# Tuning a nanobody against hemerythrin, mutation by mutation

The target is a hemerythrin from Gammaproteobacteria, possibly a single domain of a longer protein. The binder is a nanobody that sits against a mostly helical patch of its surface.

Target sequence: METSHTLAPALGNPEIDSDHANFEQLLHQVLEASNAEFPALFRQLADEVKAHFERENQLMEESQYPAIAEHRGEHRRVLGDFEQFLTRLDRGRINFCRAYAMETLPGWFSLHVTTMDAALVQHLKVYSDIVHEAS

Starting nanobody: QVQLAESGGGLVQPGGSLRLSCSASGGTSGILVMGWYRQAPGKQRELVASIIVRRSDITNYADSVKGRFTISRDNVEKRVYLEMNNLKPEDTAVYYCNAEVFPTEYWGQGTQVTVSS

Predicted complex (target, then binder):
Amino acid sequence: METSHTLAPALGNPEIDSDHANFEQLLHQVLEASNAEFPALFRQLADEVKAHFERENQLMEESQYPAIAEHRGEHRRVLGDFEQFLTRLDRGRINFCRAYAMETLPGWFSLHVTTMDAALVQHLKVYSDIVHEAS
Amino acid sequence: QVQLAESGGGLVQPGGSLRLSCSASGGTSGILVMGWYRQAPGKQRELVASIIVRRSDITNYADSVKGRFTISRDNVEKRVYLEMNNLKPEDTAVYYCNAEVFPTEYWGQGTQVTVSS
């Protein structure tokens, strides 16, 4: 099964790291896809991103993450982008979506993980320590 | 802002050939994909061919034109071409150049291709 973090480092949170590894594995499949395979794989990638963002949003709510508004805003921006690509994909504009996956997603993912997700993971560590001490 | 200019349309007999050209100007550094679409009277605009213009020449074609049409580019000039061979009356349409600069896209004014004996 997937265990590599080639675009961004593992952050030390098992759930987040697993989701990031799944994203990287699926992105690799998308980048290797034929024109016939691409639409289904790209839709699967979009679904996985949405599910991952929902899990992170829940973690931020439960831990009272101070920067939740900014982080959720970035999630909404990215999901909005995927909606526009999925609309174009439905109209047969495969190369528009392929260019996004090739030219934009890897850099965005690396930056998002090493900045916004890293800050979240650090917060979750502190929160976990507080909860354990109180119990 | 990107401006697109098409050329090369015209009247041709069935079985003939045409070469369309599209040049992009203005803020062209962000263009990721260029392509050709066509619209026949009373029909929706449809993809004919597209090409990724940044790092690779990955192409995509409508089934109805595969083997007859070839899209290509001149990376230095941000220009794309559509070589149309073995033209058929059903290829008659206005052909539009498209450039995609996420999240925006730009269209040319179109060039008429008429295939008629």

The site runs from target D81 to T104, with loop residue N35 nearby. It offers aromatic rings (F85, F96, Y100), positive charges (R88, R93, R98), negative charges (D81, E103) and the amide of N95. Initially, the nanobody's CDR2 loop gathers around target N95, CDR3 covers R93, F85 and F96, and CDR1 touches N95, A99 and E103.

Residues are numbered sequentially along each chain, not by an antibody scheme. Each trial mutates the parent sequence, meaning the best design so far, and is compared with it. All structures and outcomes here are computed predictions, and none has been checked by experiment.

## Trial 1: F102W

With F102W in CDR3, predicted affinity is essentially unchanged. Tryptophan lies against target D81, F85 and F96, just as phenylalanine does. The larger ring finds no new partner, and the parent sequence keeps F102.

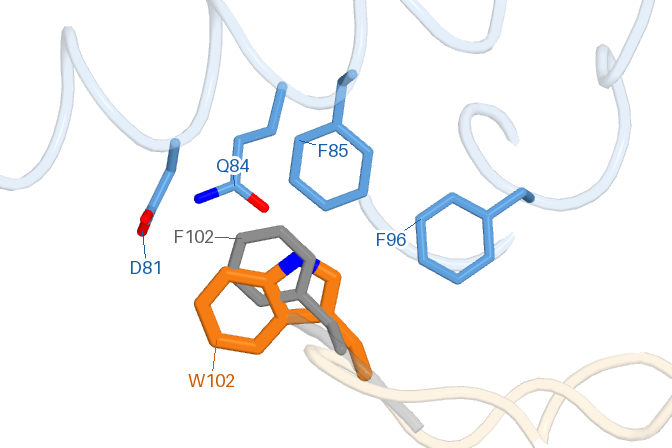
F102W beside target D81, Q84, F85 and F96, with the old side chain in gray, the new one in orange and target residues in blue. These views use one predicted model apiece and draw its polar contacts as dashes; the text follows the consensus of the predictions, so the two can differ.

## Trial 2: E100R

The CDR3 mutation E100R makes predicted affinity fall sharply. The glutamate forms a salt bridge with target R93 and rests against F96, whereas the variant cannot be placed reliably. Putting a positive charge beside R93 probably turns attraction into repulsion, and the mutation is dropped.

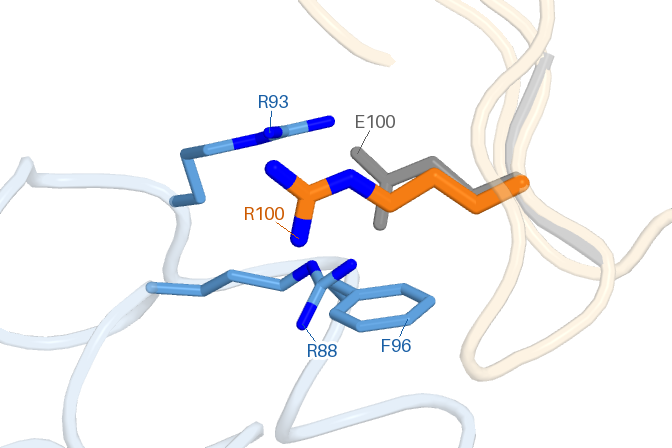
E100R overlaid on the parent's pose, with target R88, R93 and F96.

## Trial 3: I52R

I52R, in CDR2, is predicted to weaken binding greatly. Isoleucine nestles against target N95, R98 and A99, but with arginine no dependable binding mode emerges. A long, positive side chain may fit poorly so close to target R98. The binder keeps I52.

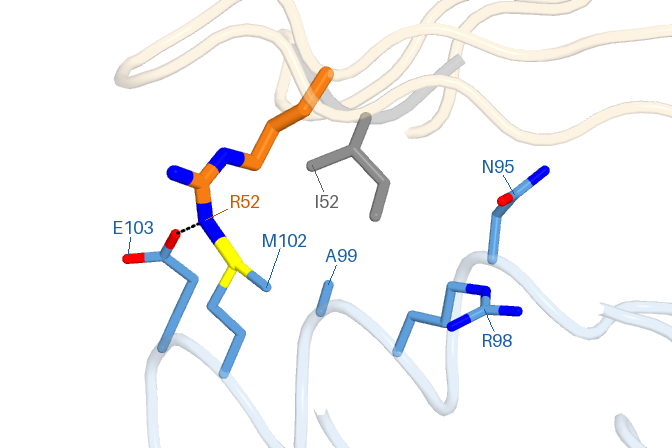
I52R among target N95, R98, A99, M102 and E103.

## Trial 4: S50H and T59Q

When CDR2 takes both S50H and T59Q, predicted affinity is lower. In the parent, S50 hydrogen-bonds to target N95, and the backbone of T59 to target N35. The variant's position is uncertain. Histidine may crowd N95, though this trial cannot separate the mutations. Neither is kept.

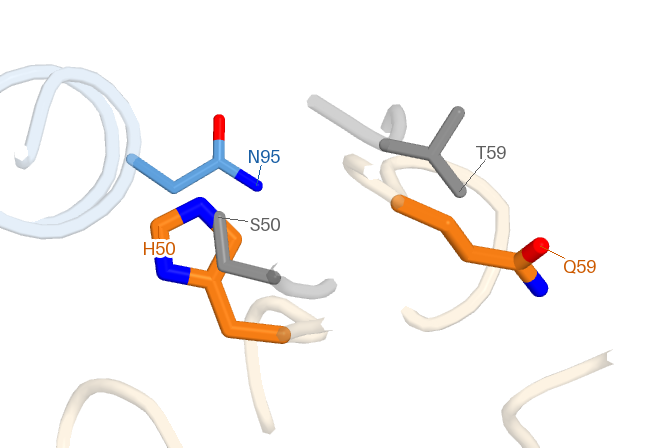
S50H and T59Q, shown with target N95.

## Trial 5: I52Y

The modelled interface deteriorates severely with I52Y. Isoleucine's packing against target N95, R98 and A99 gives way to a complex with no clear arrangement. Tyrosine is uncharged, so bulk is a plausible problem that it shares with arginine. The parent sequence stands.

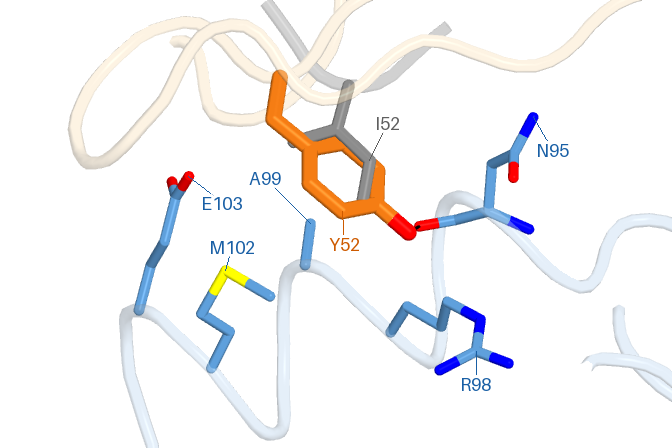
I52Y next to target N95, R98, A99, M102 and E103.

## Trial 6: G30R and P103M

Combining G30R in CDR1 with P103M in CDR3 makes predicted affinity rise. Binder position 30 has no consistent target contact before or after. At 103, proline's backbone hydrogen bond to target R88 is replaced by methionine packing against Q84 and F85. A flexible, nonpolar side chain suits an aromatic neighbour, making P103M the likelier contributor, though it is not tested alone.

Other contacts shift too. Binder E105 gains a salt bridge to target R88 and contact with F96, and binder N60 hydrogen-bonds to the backbone of target G92. Meanwhile, the binder's I52 and F102 lose touch with target A99 and F96, respectively. Both mutations enter the parent sequence.

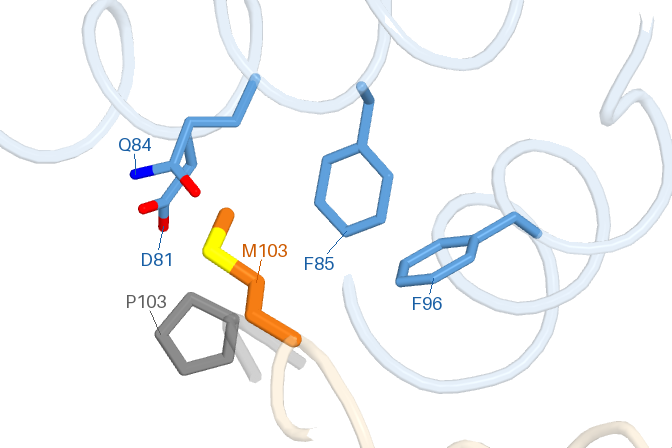
P103M with target D81, Q84, F85 and F96.

## Trial 7: I52L and R54K

Together, I52L and R54K in CDR2 are predicted to strengthen binding. Leucine keeps contact with target N95 and R98 and also reaches M102, offering a different shape at the same size. Lysine rests against target E103, as arginine did, and adds a salt bridge to it.

In exchange, binder R55 loses its packing and salt bridge with E103, and binder I58 loses its backbone hydrogen bond to N95. Either mutation could account for the net gain, and both are carried forward.

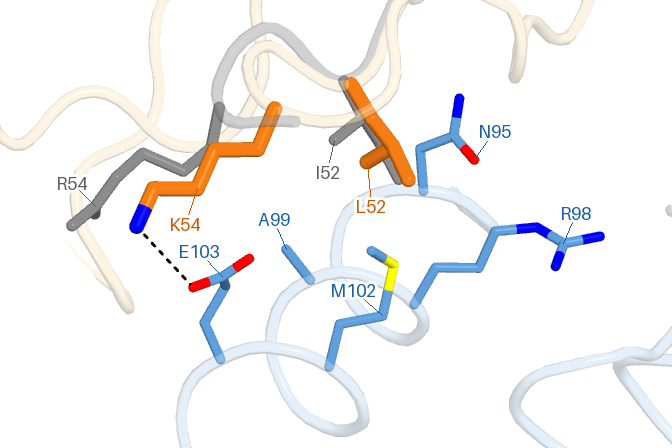
I52L and R54K alongside target N95, R98, A99, M102 and E103.

## Trial 8: L32A and E105K

With L32A in CDR1 and E105K in CDR3, predicted affinity decreases steeply. Alanine only grazes target A99 and E103, which leucine covered. Binder E105 had a salt bridge to target R93 and contact with F96, while lysine brings a positive charge close to R88 and R93.

New contacts from binder L47 to target R93 and binder L52 to target A99 do not compensate. Lost packing and repulsion may both contribute, and the pair is discarded.

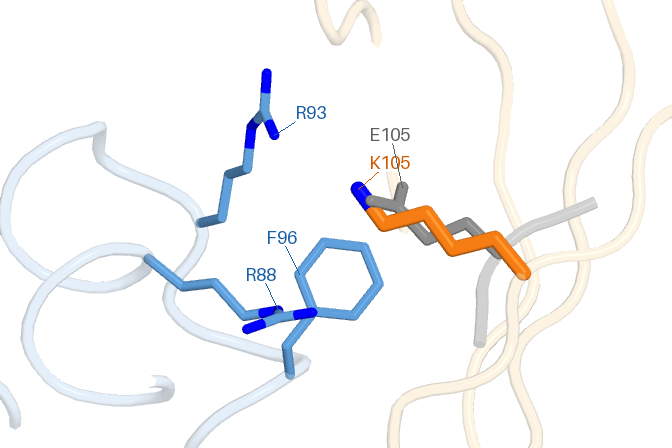
E105K near target R88, R93 and F96.

## Trial 9: S50H

S50H on its own leaves predicted affinity far lower. Serine hydrogen-bonds to target N95, while the histidine variant has no well-defined placement. The substitution is thus harmful in this parent without T59Q, perhaps because the ring needs too much room. It is not kept.

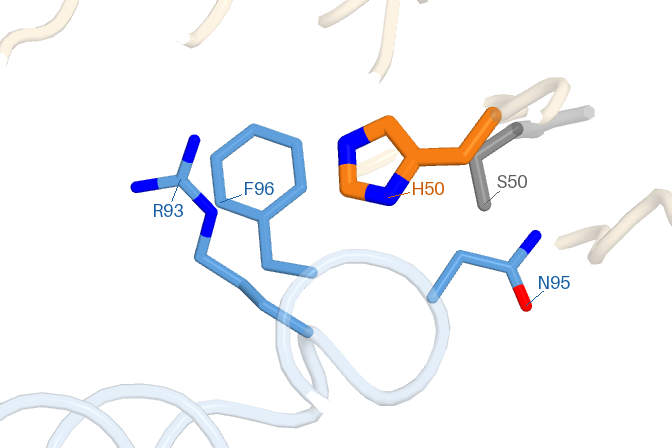
S50H beside target R93, N95 and F96.

## Trial 10: L52F

After L52F, the modelled interface deteriorates badly. Leucine fits against target N95, R98 and M102, but the variant's contacts cannot be assigned with confidence. Phenylalanine is also hydrophobic, which suggests that size and shape matter here. Leucine stays.

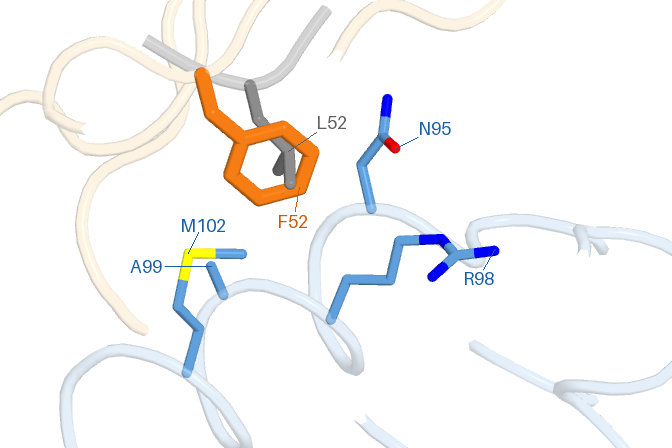
L52F among target N95, R98, A99 and M102.

## Trial 11: L52N and E105Y

Pairing L52N with E105Y is predicted to weaken binding drastically. The variant adopts no reliable pose. Asparagine puts a polar amide where leucine met target N95, R98 and M102, and tyrosine removes the charge that paired with target R93. Either could be responsible, and both are dropped.

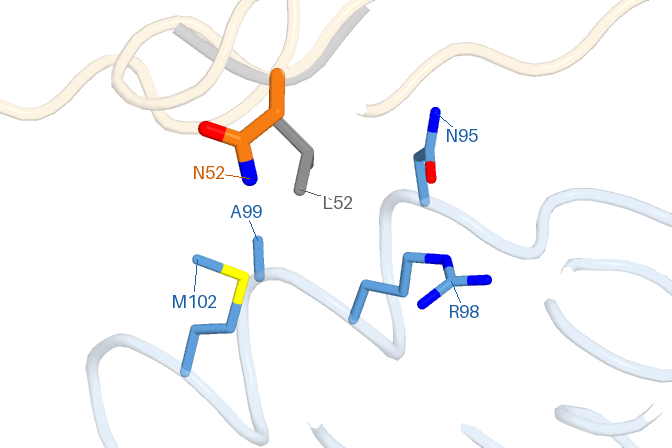
L52N superimposed on the parent's pose, with target N95, R98, A99 and M102.

## Trial 12: S50V and I51F

The adjacent CDR2 mutations S50V and I51F give much lower predicted affinity. How this variant sits on the target is unclear. Valine lacks serine's hydroxyl for bonding to target N95. Binder I51 only brushes N95, so phenylalanine there might instead disturb the nanobody's own packing. The effects cannot be separated, and the parent sequence is unchanged.

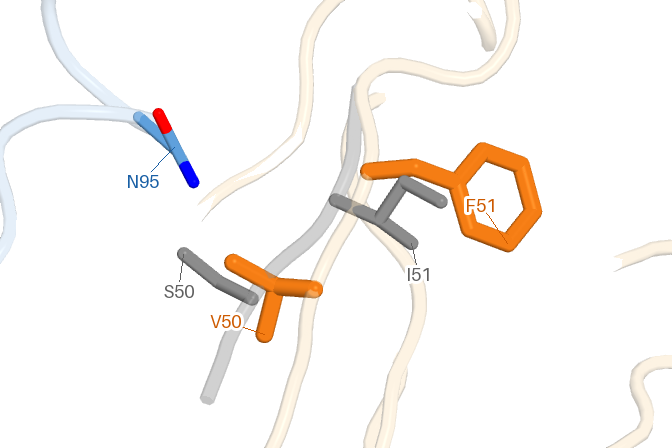
S50V and I51F with target N95.

## Trial 13: S50R

Predicted affinity falls a long way with S50R. Serine's hydrogen bond to target N95 has no identifiable replacement, since the variant lacks a convincing pose. Arginine is probably too long, and its charge may be unwelcome on an arginine-rich surface. It is set aside.

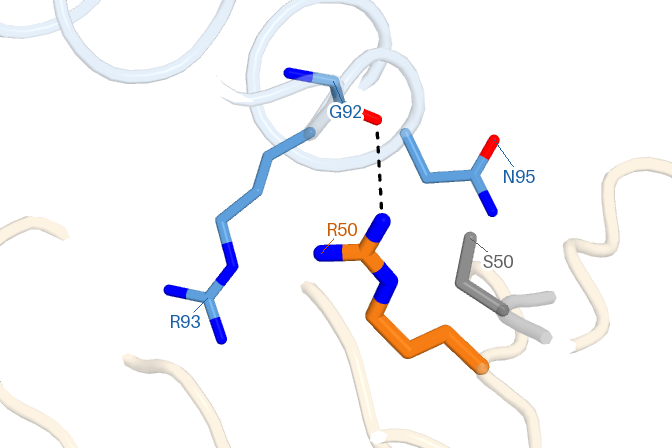
S50R near target G92, R93 and N95.

## Trial 14: N98Y and E100V

With N98Y and E100V in CDR3, the modelled interface deteriorates sharply. Binder N98 only skims target R93 and F96, and tyrosine makes no consistent contact. Binder E100, which in this parent no longer shows its original salt bridge, lies against target F96, as does valine. These modest contact changes do not explain so large a loss. Neither mutation is retained.

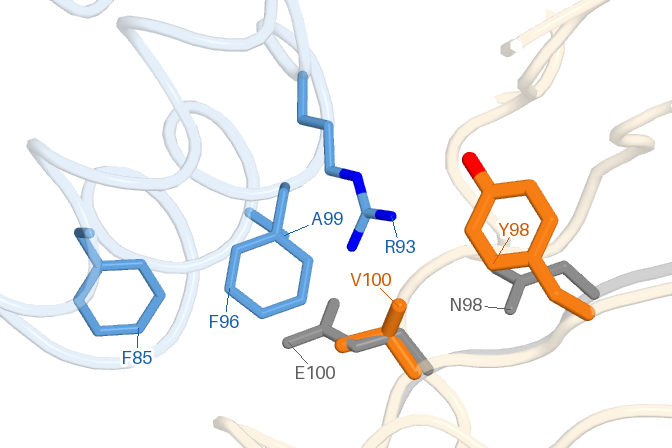
N98Y and E100V with target F85, R93, F96 and A99.

## Trial 15: L52R and F102Y

L52R together with F102Y brings a large decrease in predicted affinity. In the parent, L52 touches target N95, R98 and M102, while F102 now meets target F85, Y100 and T104. The variant cannot be positioned confidently. Trial 3 makes arginine the main suspect, leaving the effect of tyrosine's hydroxyl unknown. Both are discarded.

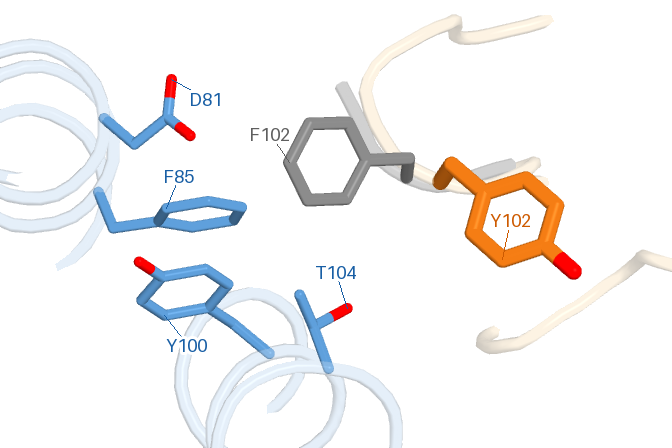
F102Y laid onto the parent's pose, with target D81, F85, Y100 and T104.

## Trial 16: S50D

Predicted affinity increases with S50D. Aspartate preserves the hydrogen bond to target N95 and also packs against that residue. Its short carboxylate side chain is a good acceptor for an amide, and the negative charge may suit the site's arginines, although no salt bridge appears. The mutation is kept.

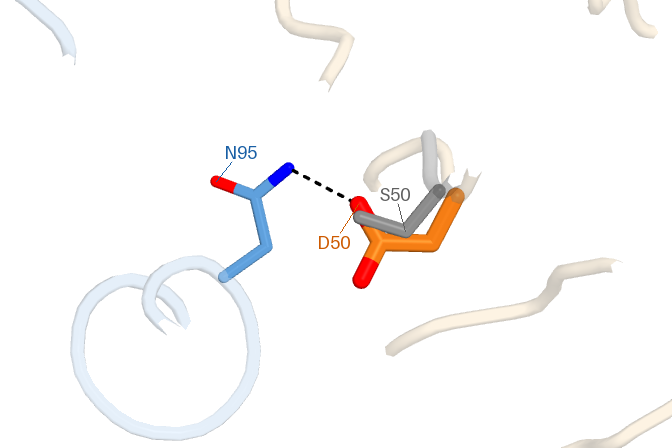
S50D beside target N95.

## What this hemerythrin site wants

The best design carries G30R, S50D, I52L, R54K and P103M. Its predicted affinity is far higher than that of the starting nanobody, and its interface is modelled with moderate confidence.

Final nanobody: QVQLAESGGGLVQPGGSLRLSCSASGGTSRILVMGWYRQAPGKQRELVADILVKRSDITNYADSVKGRFTISRDNVEKRVYLEMNNLKPEDTAVYYCNAEVFMTEYWGQGTQVTVSS

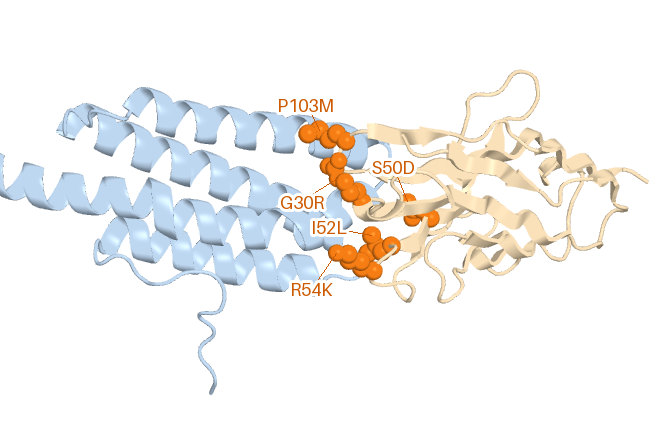
The final complex, with the target in pale blue, the binder in pale orange and side chains that differ from the start as orange spheres.

In CDR2, the predictions favor a close fit around target N95. Binder position 50 does best with a small hydrogen-bonding side chain, especially aspartate. Position 52 suits a medium aliphatic residue, with leucine touching target N95, R98, A99 and M102. Lysine at binder 54, introduced alongside that leucine, pairs with target E103.

In CDR3, they favor an aromatic residue at 102 and, in the company of G30R, methionine at 103, both against target F85. They also support keeping the binder's glutamates at 100 and 105: both touch target F96, and E105 pairs with R93. Binder L32 adds nonpolar packing, while V33 and Y37 contact the target but are never varied.

The changes to avoid, by these predictions, are bulky side chains at binder 50, aromatic rings or arginine at 52, and positive charges facing target R88 and R93.